Side-chain recognition between an antibody Fv and a ComFB family protein

The target, a late competence development ComFB family protein from Tepidibacter, or possibly one domain of it: MNELKNYMEDLVDIHLNKLLEEYKDVCKCNRCILDIKAMALNNLKPRYGVTQRGNLFIRIDESTNESNVKIISEIIKAIEKVSKNPHGGDE

The starting antibody Fv: VH: EVQLQQSGVELVRAGSSVKMSCKASGYTITNYRINWVKQRPGQGLEWIGYNDPGTGKTAYNEKFKGKTTLTVDKSSSTAYMQLRSLTSEDSAVYFCARRAPGHSPRSFDYWGQGTTLTVSS VL: DIQMTQIPSSLSASLGDRVSISCRASQDISDLLNWYQQKPDGTIKLLIYFADKLISGVPSRFSGSGSGTDYSLTISNLEQEDIATYFCQQGLQYPITFGGGTKLEIK

This is the structural model for those sequences.
């Protein structure tokens, strides 16, 4: 089964989970977590690939991938913004 | 009010060990990492490491691994830093500092008053 | 490790003056920059986080600016109580690193 996958979503998940261990007073409700992820992803270059029959086939050009540092910085910035108006603004 | 009260001046001989304290009050210690920072005369600030009282995790700057041990006693809300095999390079003021709440960029919002360590040869 | 370079290392100015302190990071730190004040008695306070956000109770004559690798702290209308050493600090990654400090004196 072929499917399109954005690997940046996985990278953001990995780094966000680590950061949430440190950022203990950040709201972890589903809405806040999705808002953080969406905000971070919208400021990062996507990394799309295609899987085929469970095997990964990626056509990669020589364009630069964003470093872990950039991913981490966008997540921290997203945490700050969401924490100021949590739950999507719902009370 | 949040306070970090550090132990007093230490004068020790080279080769020995010292353990200094940082007593936290006015907040729930398990919700915040306690960081330690070194300041030698005429030099800047160096981050030593942190202890996370809530998880028990400790992290060190590579420069200070083997030199330092960071611990916490949750029942007394007191963090400790032990320095071993002291040399004159360890003479400095040592600060404890609280890692600010989670939406900050790893800032230190409250600092202890500092403990002055003098190592004599 | 991210190196933080502060300029100048010392600064002498008059009451009422406006001064600026420069802080440069060895890589883009995306506004994850904090500023601290160390008074002559050695006590340290956080002044600014996220490059330009003032901590509650910090006088408005303090301001932060910059982006990317280049940041500054500006103090307008200097007062006697501003005699201190000022440090920048990056919050992007461990190990946490500080600038070398800027000692401010009022002549």
């Amino acid at each position: 089964m072929n499917e399109l996958k954005n690997y940046m979503e996985d990278l953001v998940d990995i780094h966000l989970n680590k950061l949430l261990e440190e950022y203990k007073d950040v709201c972890k409700c589903n809405r806040c977590i999705l808002d953080i992820k969406a905000m971070a992803l919208n400021n990062l270059k996507p990394r799309y690939g295609v899987t085929q029959r469970g095997n990964l086939f990626i056509r990669i050009d020589e364009s630069t991938n964003e470093s872990n540092v950039k991913i981490i910085s966008e997540i921290i910035k997203a945490i700050e913004k969401v924490s100021k108006n949590p739950h999507g603004g719902d009370e | 009010e949040v306070q970090l009260q550090q132990s007093g001046v230490e004068l020790v001989r080279a080769g020995s060990s010292v353990k200094m304290s940082c007593k936290a009050s006015g907040y729930t210690i398990t919700n915040y990492r306690i960081n330690w920072v070194k300041q030698r005369p005429g030099q800047g600030l160096e981050w030593i490491g942190y202890n996370d009282p809530g998880t028990g995790k400790t992290a060190y700057n590579e420069k200070f691994k083997g030199k330092t041990t960071l611990t916490v006693d949750k029942s007394s809300s007191t963090a400790y830093m032990q320095l071993r095999s002291l040399t004159s390079e360890d003479s400095a003021v040592y600060f404890c500092a609280r890692r600010a709440p989670g939406h900050s960029p790893r800032s230190f919002d409250y600092w202890g008053q500092g403990t002055t360590l003098t190592v004599s040869s | 490790d991210i190196q933080m370079t502060q300029i100048p290392s010392s600064l002498s100015a008059s009451l009422g003056d406006r001064v600026s302190i420069s802080c440069r990071a060895s890589q883009d730190i995306s506004d994850l920059l904090n500023w601290y004040q160390q008074k002559p008695d050695g006590t340290i306070k956080l002044l600014i986080y996220f490059a330009d956000k003032l901590i509650s109770g910090v006088p408005s004559r303090f301001s932060g600016s910059g982006s990317g690798t280049d940041y500054s702290l500006t103090i307008s209308n200097l007062e006697q109580e501003d005699i201190a050493t000022y440090f920048c600090q990056q919050g992007l990654q461990y190990p946490i690193t500080f600038g070398g400090g800027t000692k401010l004196e009022i002549k």

The site combines a loop, Tyr23 to Val26, with helical surface around Glu22 and from Glu66 to Glu80. The antibody's heavy chain mainly meets Glu22 and the loop, while its light chain lies along the helix bearing Val69, Ser73 and Glu80. Antibody residues are marked heavy or light and numbered sequentially along each chain; unmarked residues belong to the target. All structures and binding outcomes here are predicted by a model, not measured.

(1) The first variant has aspartate in place of heavy Asn31, which grazes the target's Lys24, and tyrosine in place of heavy Asp52, which forms a salt bridge with that lysine. Carrying these mutations, the Fv is predicted to be a weaker binder than the starting design, which remains the working design. No reliable pose emerges. Tyrosine cannot supply the negative charge that pairs with Lys24, a plausible cause, though either mutation could contribute.

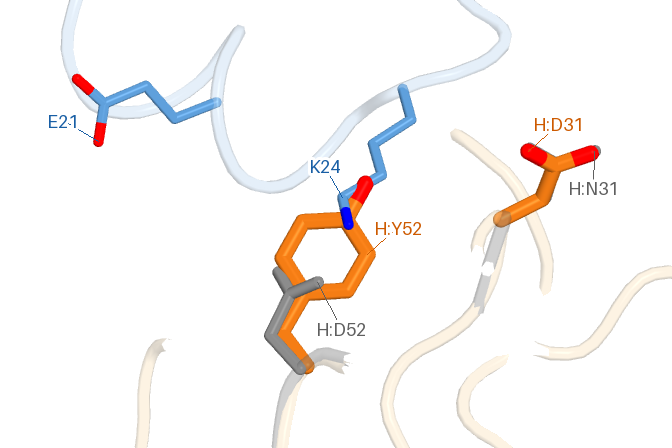
Aspartate at heavy 31 and tyrosine at heavy 52, overlaid on the earlier pose near Glu21 and Lys24, with old side chains gray, new ones orange and target residues blue. In every panel, a dashed line is a polar contact in that particular model; the text goes by what most predictions agree on, which may be fewer bonds.

(2) Lysine goes in place of heavy Asn31, at the edge of Lys24, and tyrosine in place of heavy Arg33, which packs and forms a salt bridge with Glu22. From what the model says, the pair likely enhances binding, and both mutations enter the working design. Heavy Lys31 only brushes Lys24. Heavy Tyr33 keeps the packing without the charge, and heavy Arg99 gains a hydrogen bond to the Glu22 backbone. With heavy Arg99 and Arg106 already paired to this glutamate, a third arginine may be surplus.

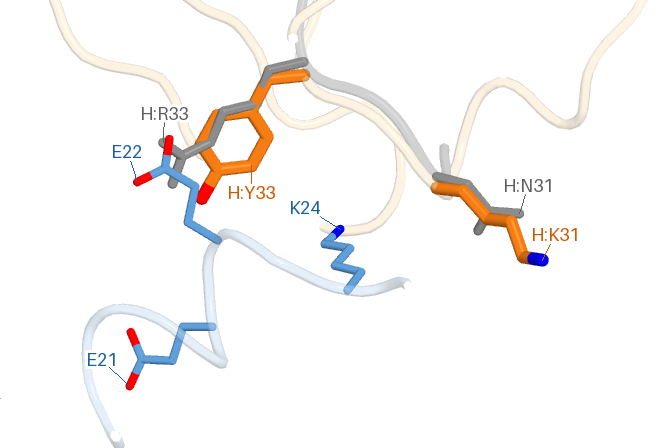
Lysine at heavy 31 and tyrosine at heavy 33, with Glu21, Glu22 and Lys24.

(3) Asparagine stands in place of light Tyr49, a framework residue just reaching Glu80, and glutamine in place of light Leu92, which packs against Val69 and Ile72. This variant is predicted to show weaker binding than the working design, and is set aside. Light Asn49 makes no lasting contact, and light Gln92 keeps Val69 but loses Ile72. A polar amide is probably a poorer partner than leucine for this aliphatic patch.

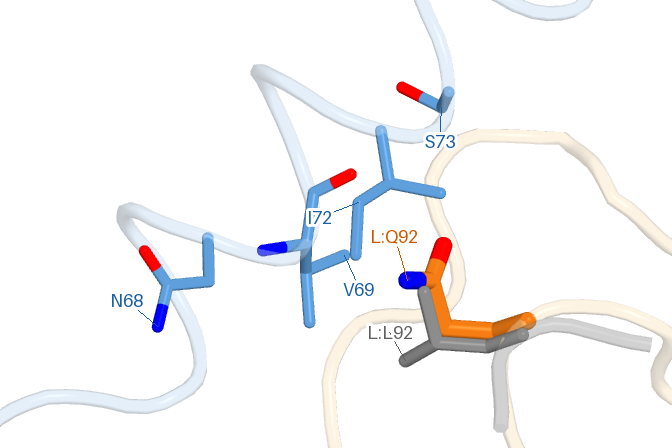
Glutamine at light 92, with Asn68, Val69, Ile72 and Ser73.

(4) This variant puts serine in place of heavy Gly54, glycine in place of heavy His103 and arginine in place of light Lys53. The original glycine skims Lys24, the histidine packs on Glu80, and the lysine scarcely reaches Glu80. The predicted grip on the target tightens, and all three mutations are carried forward. Heavy Ser54 packs against Lys24 and hydrogen-bonds to it. Light Arg53 forms a salt bridge with Glu80, despite the like charge of Lys84 nearby. Heavy Gly103 lightly touches Tyr23, Val26, Ile76, Ile79 and Glu80, suggesting that CDR-H3 nestles closer without a side chain here. The three contributions cannot be separated.

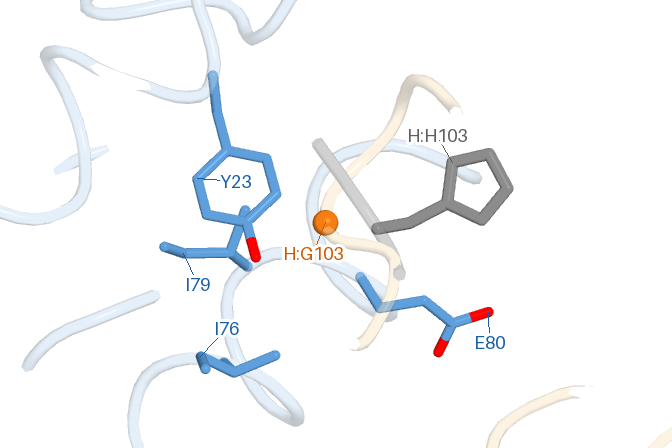
Glycine at heavy 103, with Tyr23, Ile76, Ile79 and Glu80.

(5) Tyrosine is introduced in place of heavy Gly102, whose backbone hydrogen-bonds to Asp25, and threonine in place of heavy Arg106, a salt-bridge partner of Glu22. With these mutations, the Fv is expected to be a much weaker binder, so the working design stands. Heavy Tyr102 packs on Ser83 but gives up the backbone bond, while heavy Thr106 hardly reaches Glu22. Heavy Tyr32 also loses its packing on Asp25. The new aromatic contact seems poor compensation for the lost polar anchors.

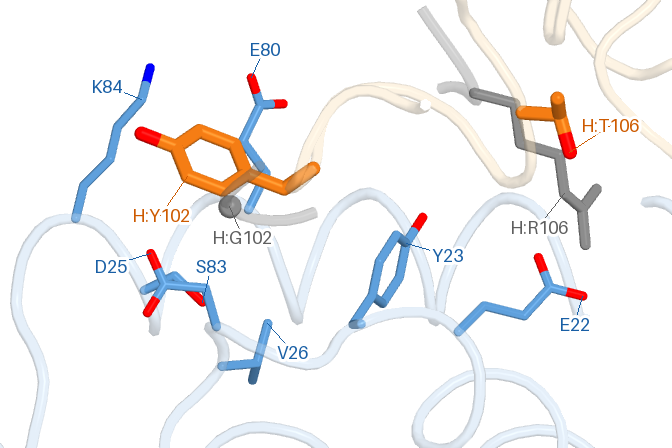
Tyrosine at heavy 102 and threonine at heavy 106, with target residues including Glu22, Asp25 and Ser83.

(6) Phenylalanine appears in place of heavy Tyr32, which packs on Asp25, and tryptophan in place of light Tyr94, which packs on and hydrogen-bonds to Glu22. According to the model, the change likely enhances binding, and this becomes the working design. Both new rings keep their packing, although the hydrogen bond from light 94 disappears. Heavy Lys31 now rests on Asp25, and heavy Arg99 gains a salt bridge to Asp25 and regains its bond to the Glu22 backbone. Better seating against the target loop may outweigh light-chain contacts lost at Ser73, Ile76 and Lys77.

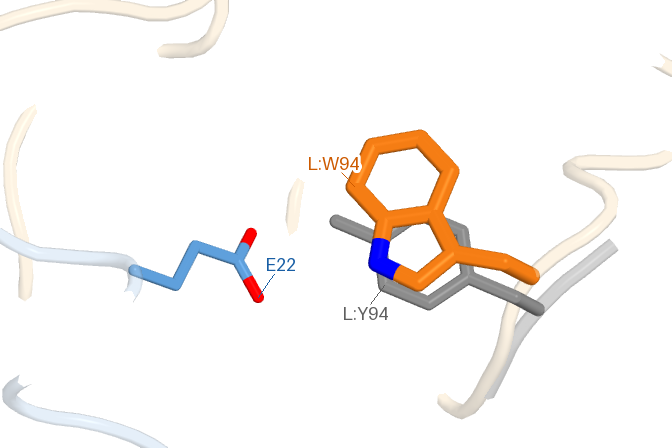
Tryptophan at light 94, with Glu22.

(7) The light chain receives arginine in place of Ser30, tyrosine in place of Phe50 and phenylalanine in place of Leu92. The original residues line the target helix: the serine at Val69 and Ser73, the phenylalanine at Ser73, Ile76 and Lys77, and the leucine at Val69 and Ile72. The variant is predicted to bind far more weakly than the working design, and is dropped. Light Arg30 forms a salt bridge with Glu74 but lies near the positive Lys70. Light Tyr50 shifts to Lys77 and Glu80, and light Phe92 trades Ile72 for Ser73. Heavy Arg99 loses its bonds to Asp25 and the Glu22 backbone, suggesting that the added bulk displaces the whole Fv.

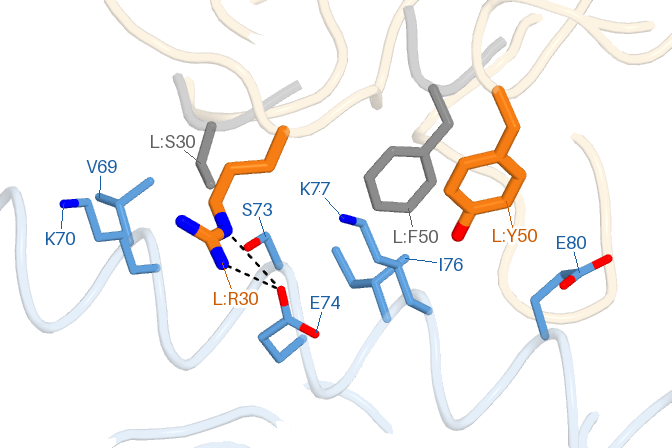
Arginine at light 30 and tyrosine at light 50, with target residues including Lys70, Glu74, Lys77 and Glu80.

(8) This variant has arginine in place of heavy Gly103, which skims Tyr23, Ile76, Ile79 and Glu80, and glycine in place of heavy Arg106, which packs and pairs with Glu22. The modelled grip loosens sharply, and neither mutation is kept. The model finds no dependable pose. Crowding at heavy 103 and the missing charge at heavy 106 are both plausible causes.

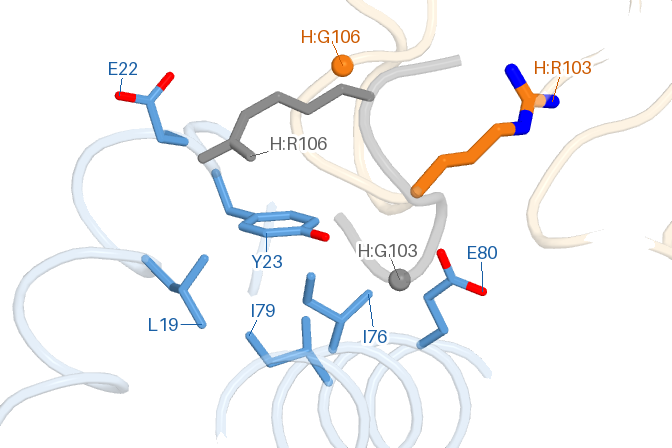
Arginine at heavy 103 and glycine at heavy 106, with target residues including Glu22, Tyr23, Ile76 and Ile79.

(9) The heavy chain takes serine in place of Asp52, leucine in place of Ser54 and leucine in place of Arg106. The first two positions hold the target's Lys24, by salt bridge and packing respectively, and the third pairs with Glu22. Carrying these mutations, the Fv is predicted to be a far weaker binder than the working design, which is retained. Heavy Leu54 still packs on Lys24, but heavy Ser52 and Leu106 only graze their partners. Removing both salt bridges likely costs more than nonpolar contact can repay.

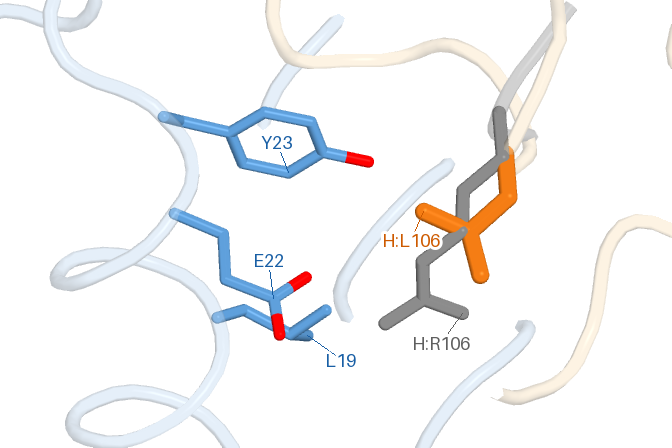
Leucine at heavy 106, with Leu19, Glu22 and Tyr23.

(10) Glutamine comes in place of heavy Ser107, and valine in place of light Ile55; neither original residue steadily touches the target. From what the model says, the pair likely diminishes binding, and it is not adopted. The new residues also stay clear of the target. Light Tyr49 loses its packing on Glu80 while light Asp31 gains a salt bridge to Lys77, so the contacts offer no clear explanation.

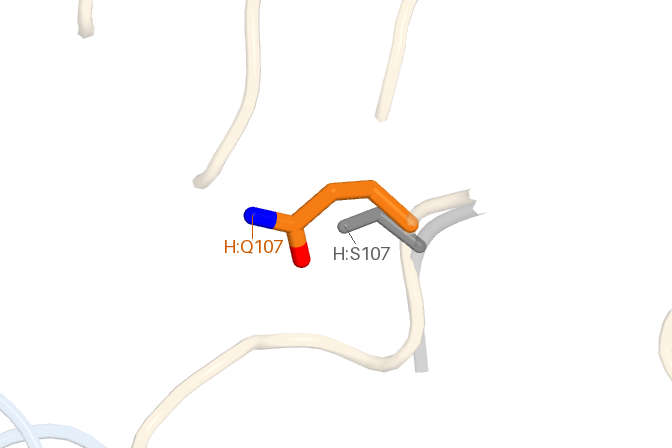
Glutamine at heavy 107, with no target residue close enough to draw.

(11) Alanine in place of heavy Thr58 accompanies glutamine in place of heavy Ser107, both at positions without steady target contact. The variant is expected to show weaker binding, leaving the working design unchanged. Neither new residue engages the target, and light Trp94 even gains a hydrogen bond to Glu22. Heavy Gln107 is shared with the previous variant and may disturb CDR-H3 beside heavy Arg106, though the contacts do not show this.

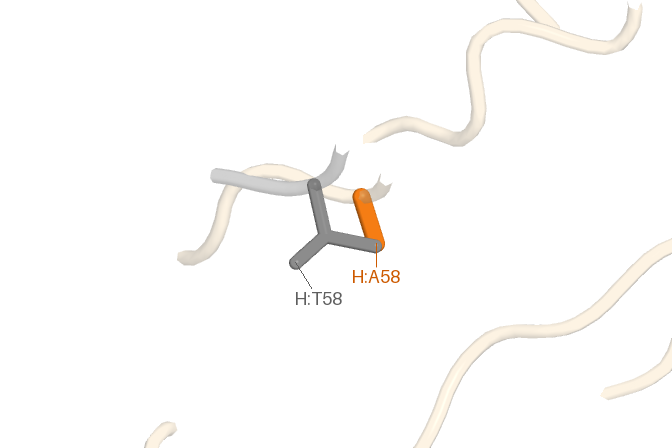
Alanine at heavy 58, with no target residue close enough to draw.

(12) Histidine is set in place of heavy Arg99, and leucine in place of heavy Arg106. Both arginines form salt bridges with Glu22, and the first also bonds to its backbone, pairs with Asp25 and packs on Tyr23. The predicted grip loosens greatly, and the variant is discarded. Heavy His99 retains only the Tyr23 packing, while heavy Leu106 brushes Glu22 and Tyr23. Shorter, largely uncharged side chains apparently cannot satisfy this acidic patch.

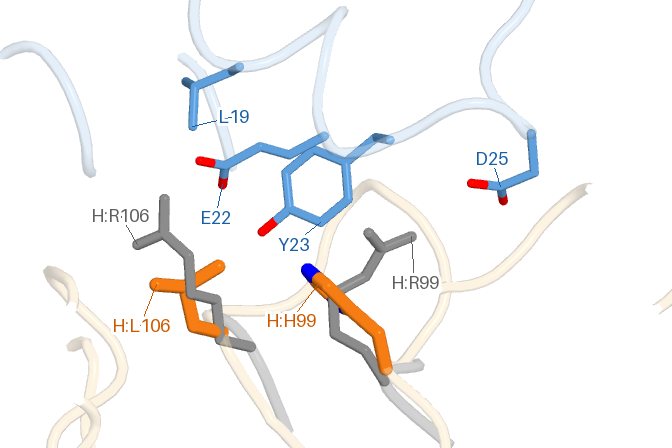
Histidine at heavy 99 and leucine at heavy 106, with Leu19, Glu22, Tyr23 and Asp25.

(13) This variant has aspartate in place of heavy Gly56, glutamate in place of light Asp31 and valine in place of light Ile96. Of the original residues, only light Asp31 reaches the target, grazing Lys77. So mutated, the Fv is predicted to be no different a binder from the working design, which stays. Light Glu31 skims Ser73 and Lys77, and the other two remain out of contact. These peripheral positions seem to tolerate such changes.

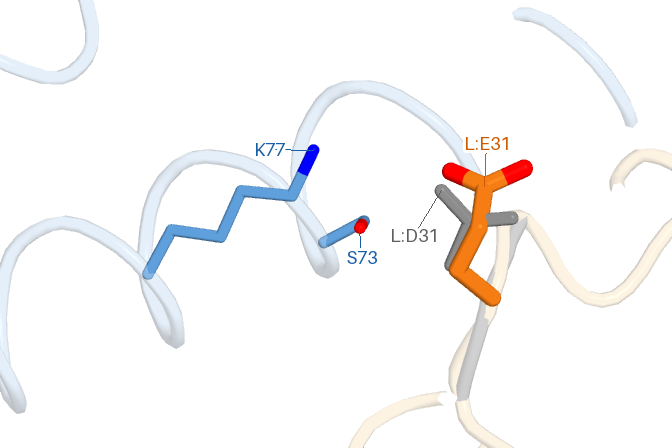
Glutamate at light 31, with Ser73 and Lys77.

(14) Methionine stands in place of heavy Lys31, which packs on Asp25, and serine in place of heavy Gly103, which lies lightly against Tyr23, Ile76, Ile79 and Glu80. By the model's account, the pair likely diminishes binding severely, and it is not kept. Heavy Met31 packs on Lys24 and Asp25, and heavy Ser103 on Glu80, but heavy Arg99 loses its bond to the Glu22 backbone. Even a small side chain at heavy 103 may prop the loop away, or the lost positive charge near Asp25 may matter.

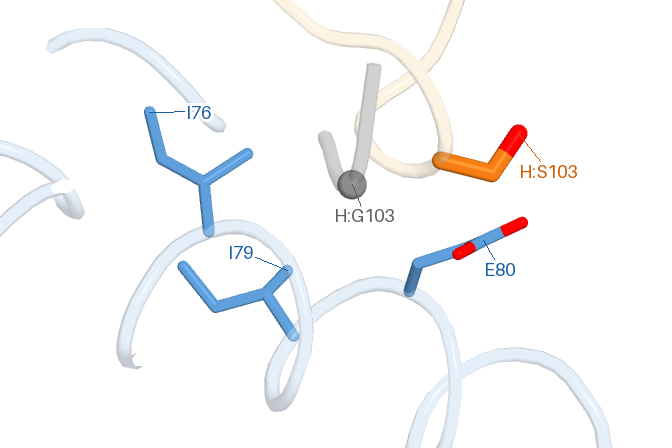
Serine at heavy 103, with Ile76, Ile79 and Glu80.

(15) Glutamate in place of light Asp31, at the fringe of Lys77, is combined with valine in place of light Ile55, which has no steady contact. The variant is expected to bind on par with the working design, which is retained. Light Glu31 again only brushes Ser73 and Lys77, and light Val55 stays away. The valine's apparent neutrality strengthens the suspicion that heavy Gln107 accounts for the predicted losses in variants 10 and 11.

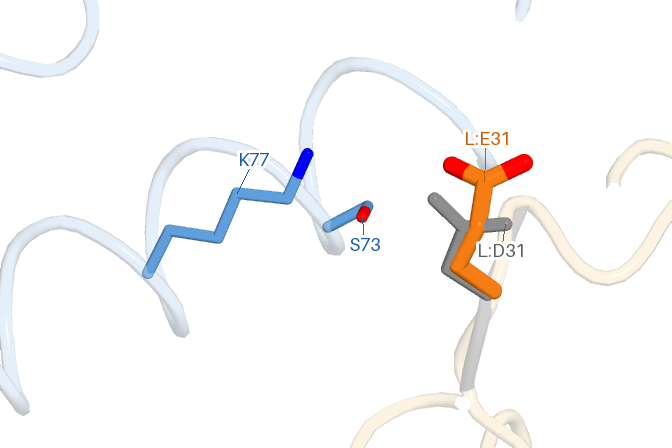
Glutamate at light 31, shown beside Ser73 and Lys77.

The best design overall is variant 6, with a confidently modelled interface and far stronger predicted binding than the start. It carries heavy Lys31, Phe32, Tyr33, Ser54 and Gly103, and light Arg53 and Trp94.

Its sequence: VH: EVQLQQSGVELVRAGSSVKMSCKASGYTITKFYINWVKQRPGQGLEWIGYNDPSTGKTAYNEKFKGKTTLTVDKSSSTAYMQLRSLTSEDSAVYFCARRAPGGSPRSFDYWGQGTTLTVSS VL: DIQMTQIPSSLSASLGDRVSISCRASQDISDLLNWYQQKPDGTIKLLIYFADRLISGVPSRFSGSGSGTDYSLTISNLEQEDIATYFCQQGLQWPITFGGGTKLEIK

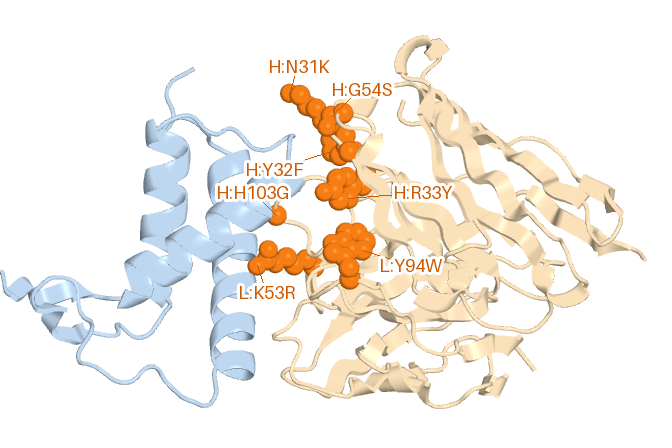
The final complex, with the target pale blue, the Fv pale orange and the side chains that differ from the start as orange spheres.

The predictions favor a binder that meets the target's Glu22 and Asp25 with charge and aromatic packing, although no mutation was tested alone. Heavy Arg99 and Arg106 supply the charge, and every variant lacking the latter has much weaker predicted binding. Heavy Tyr33 and light Trp94 pack on Glu22, and heavy Lys31 and Phe32 on Asp25. Lys24 is best met by an acid at heavy 52, with serine at heavy 54. Glycines suit heavy 102 and 103, where CDR-H3 approaches the target closely.

Along the helix, the predictions favor leucine at light 92 for Val69 and Ile72, serine at light 30, phenylalanine at light 50, and tyrosine at light 49 with arginine at light 53 for Glu80. They argue against removing the salt bridges of heavy 52, 99 and 106, adding side chains at the CDR-H3 glycines, enlarging light 30, 50 and 92 together, and placing glutamine at heavy 107.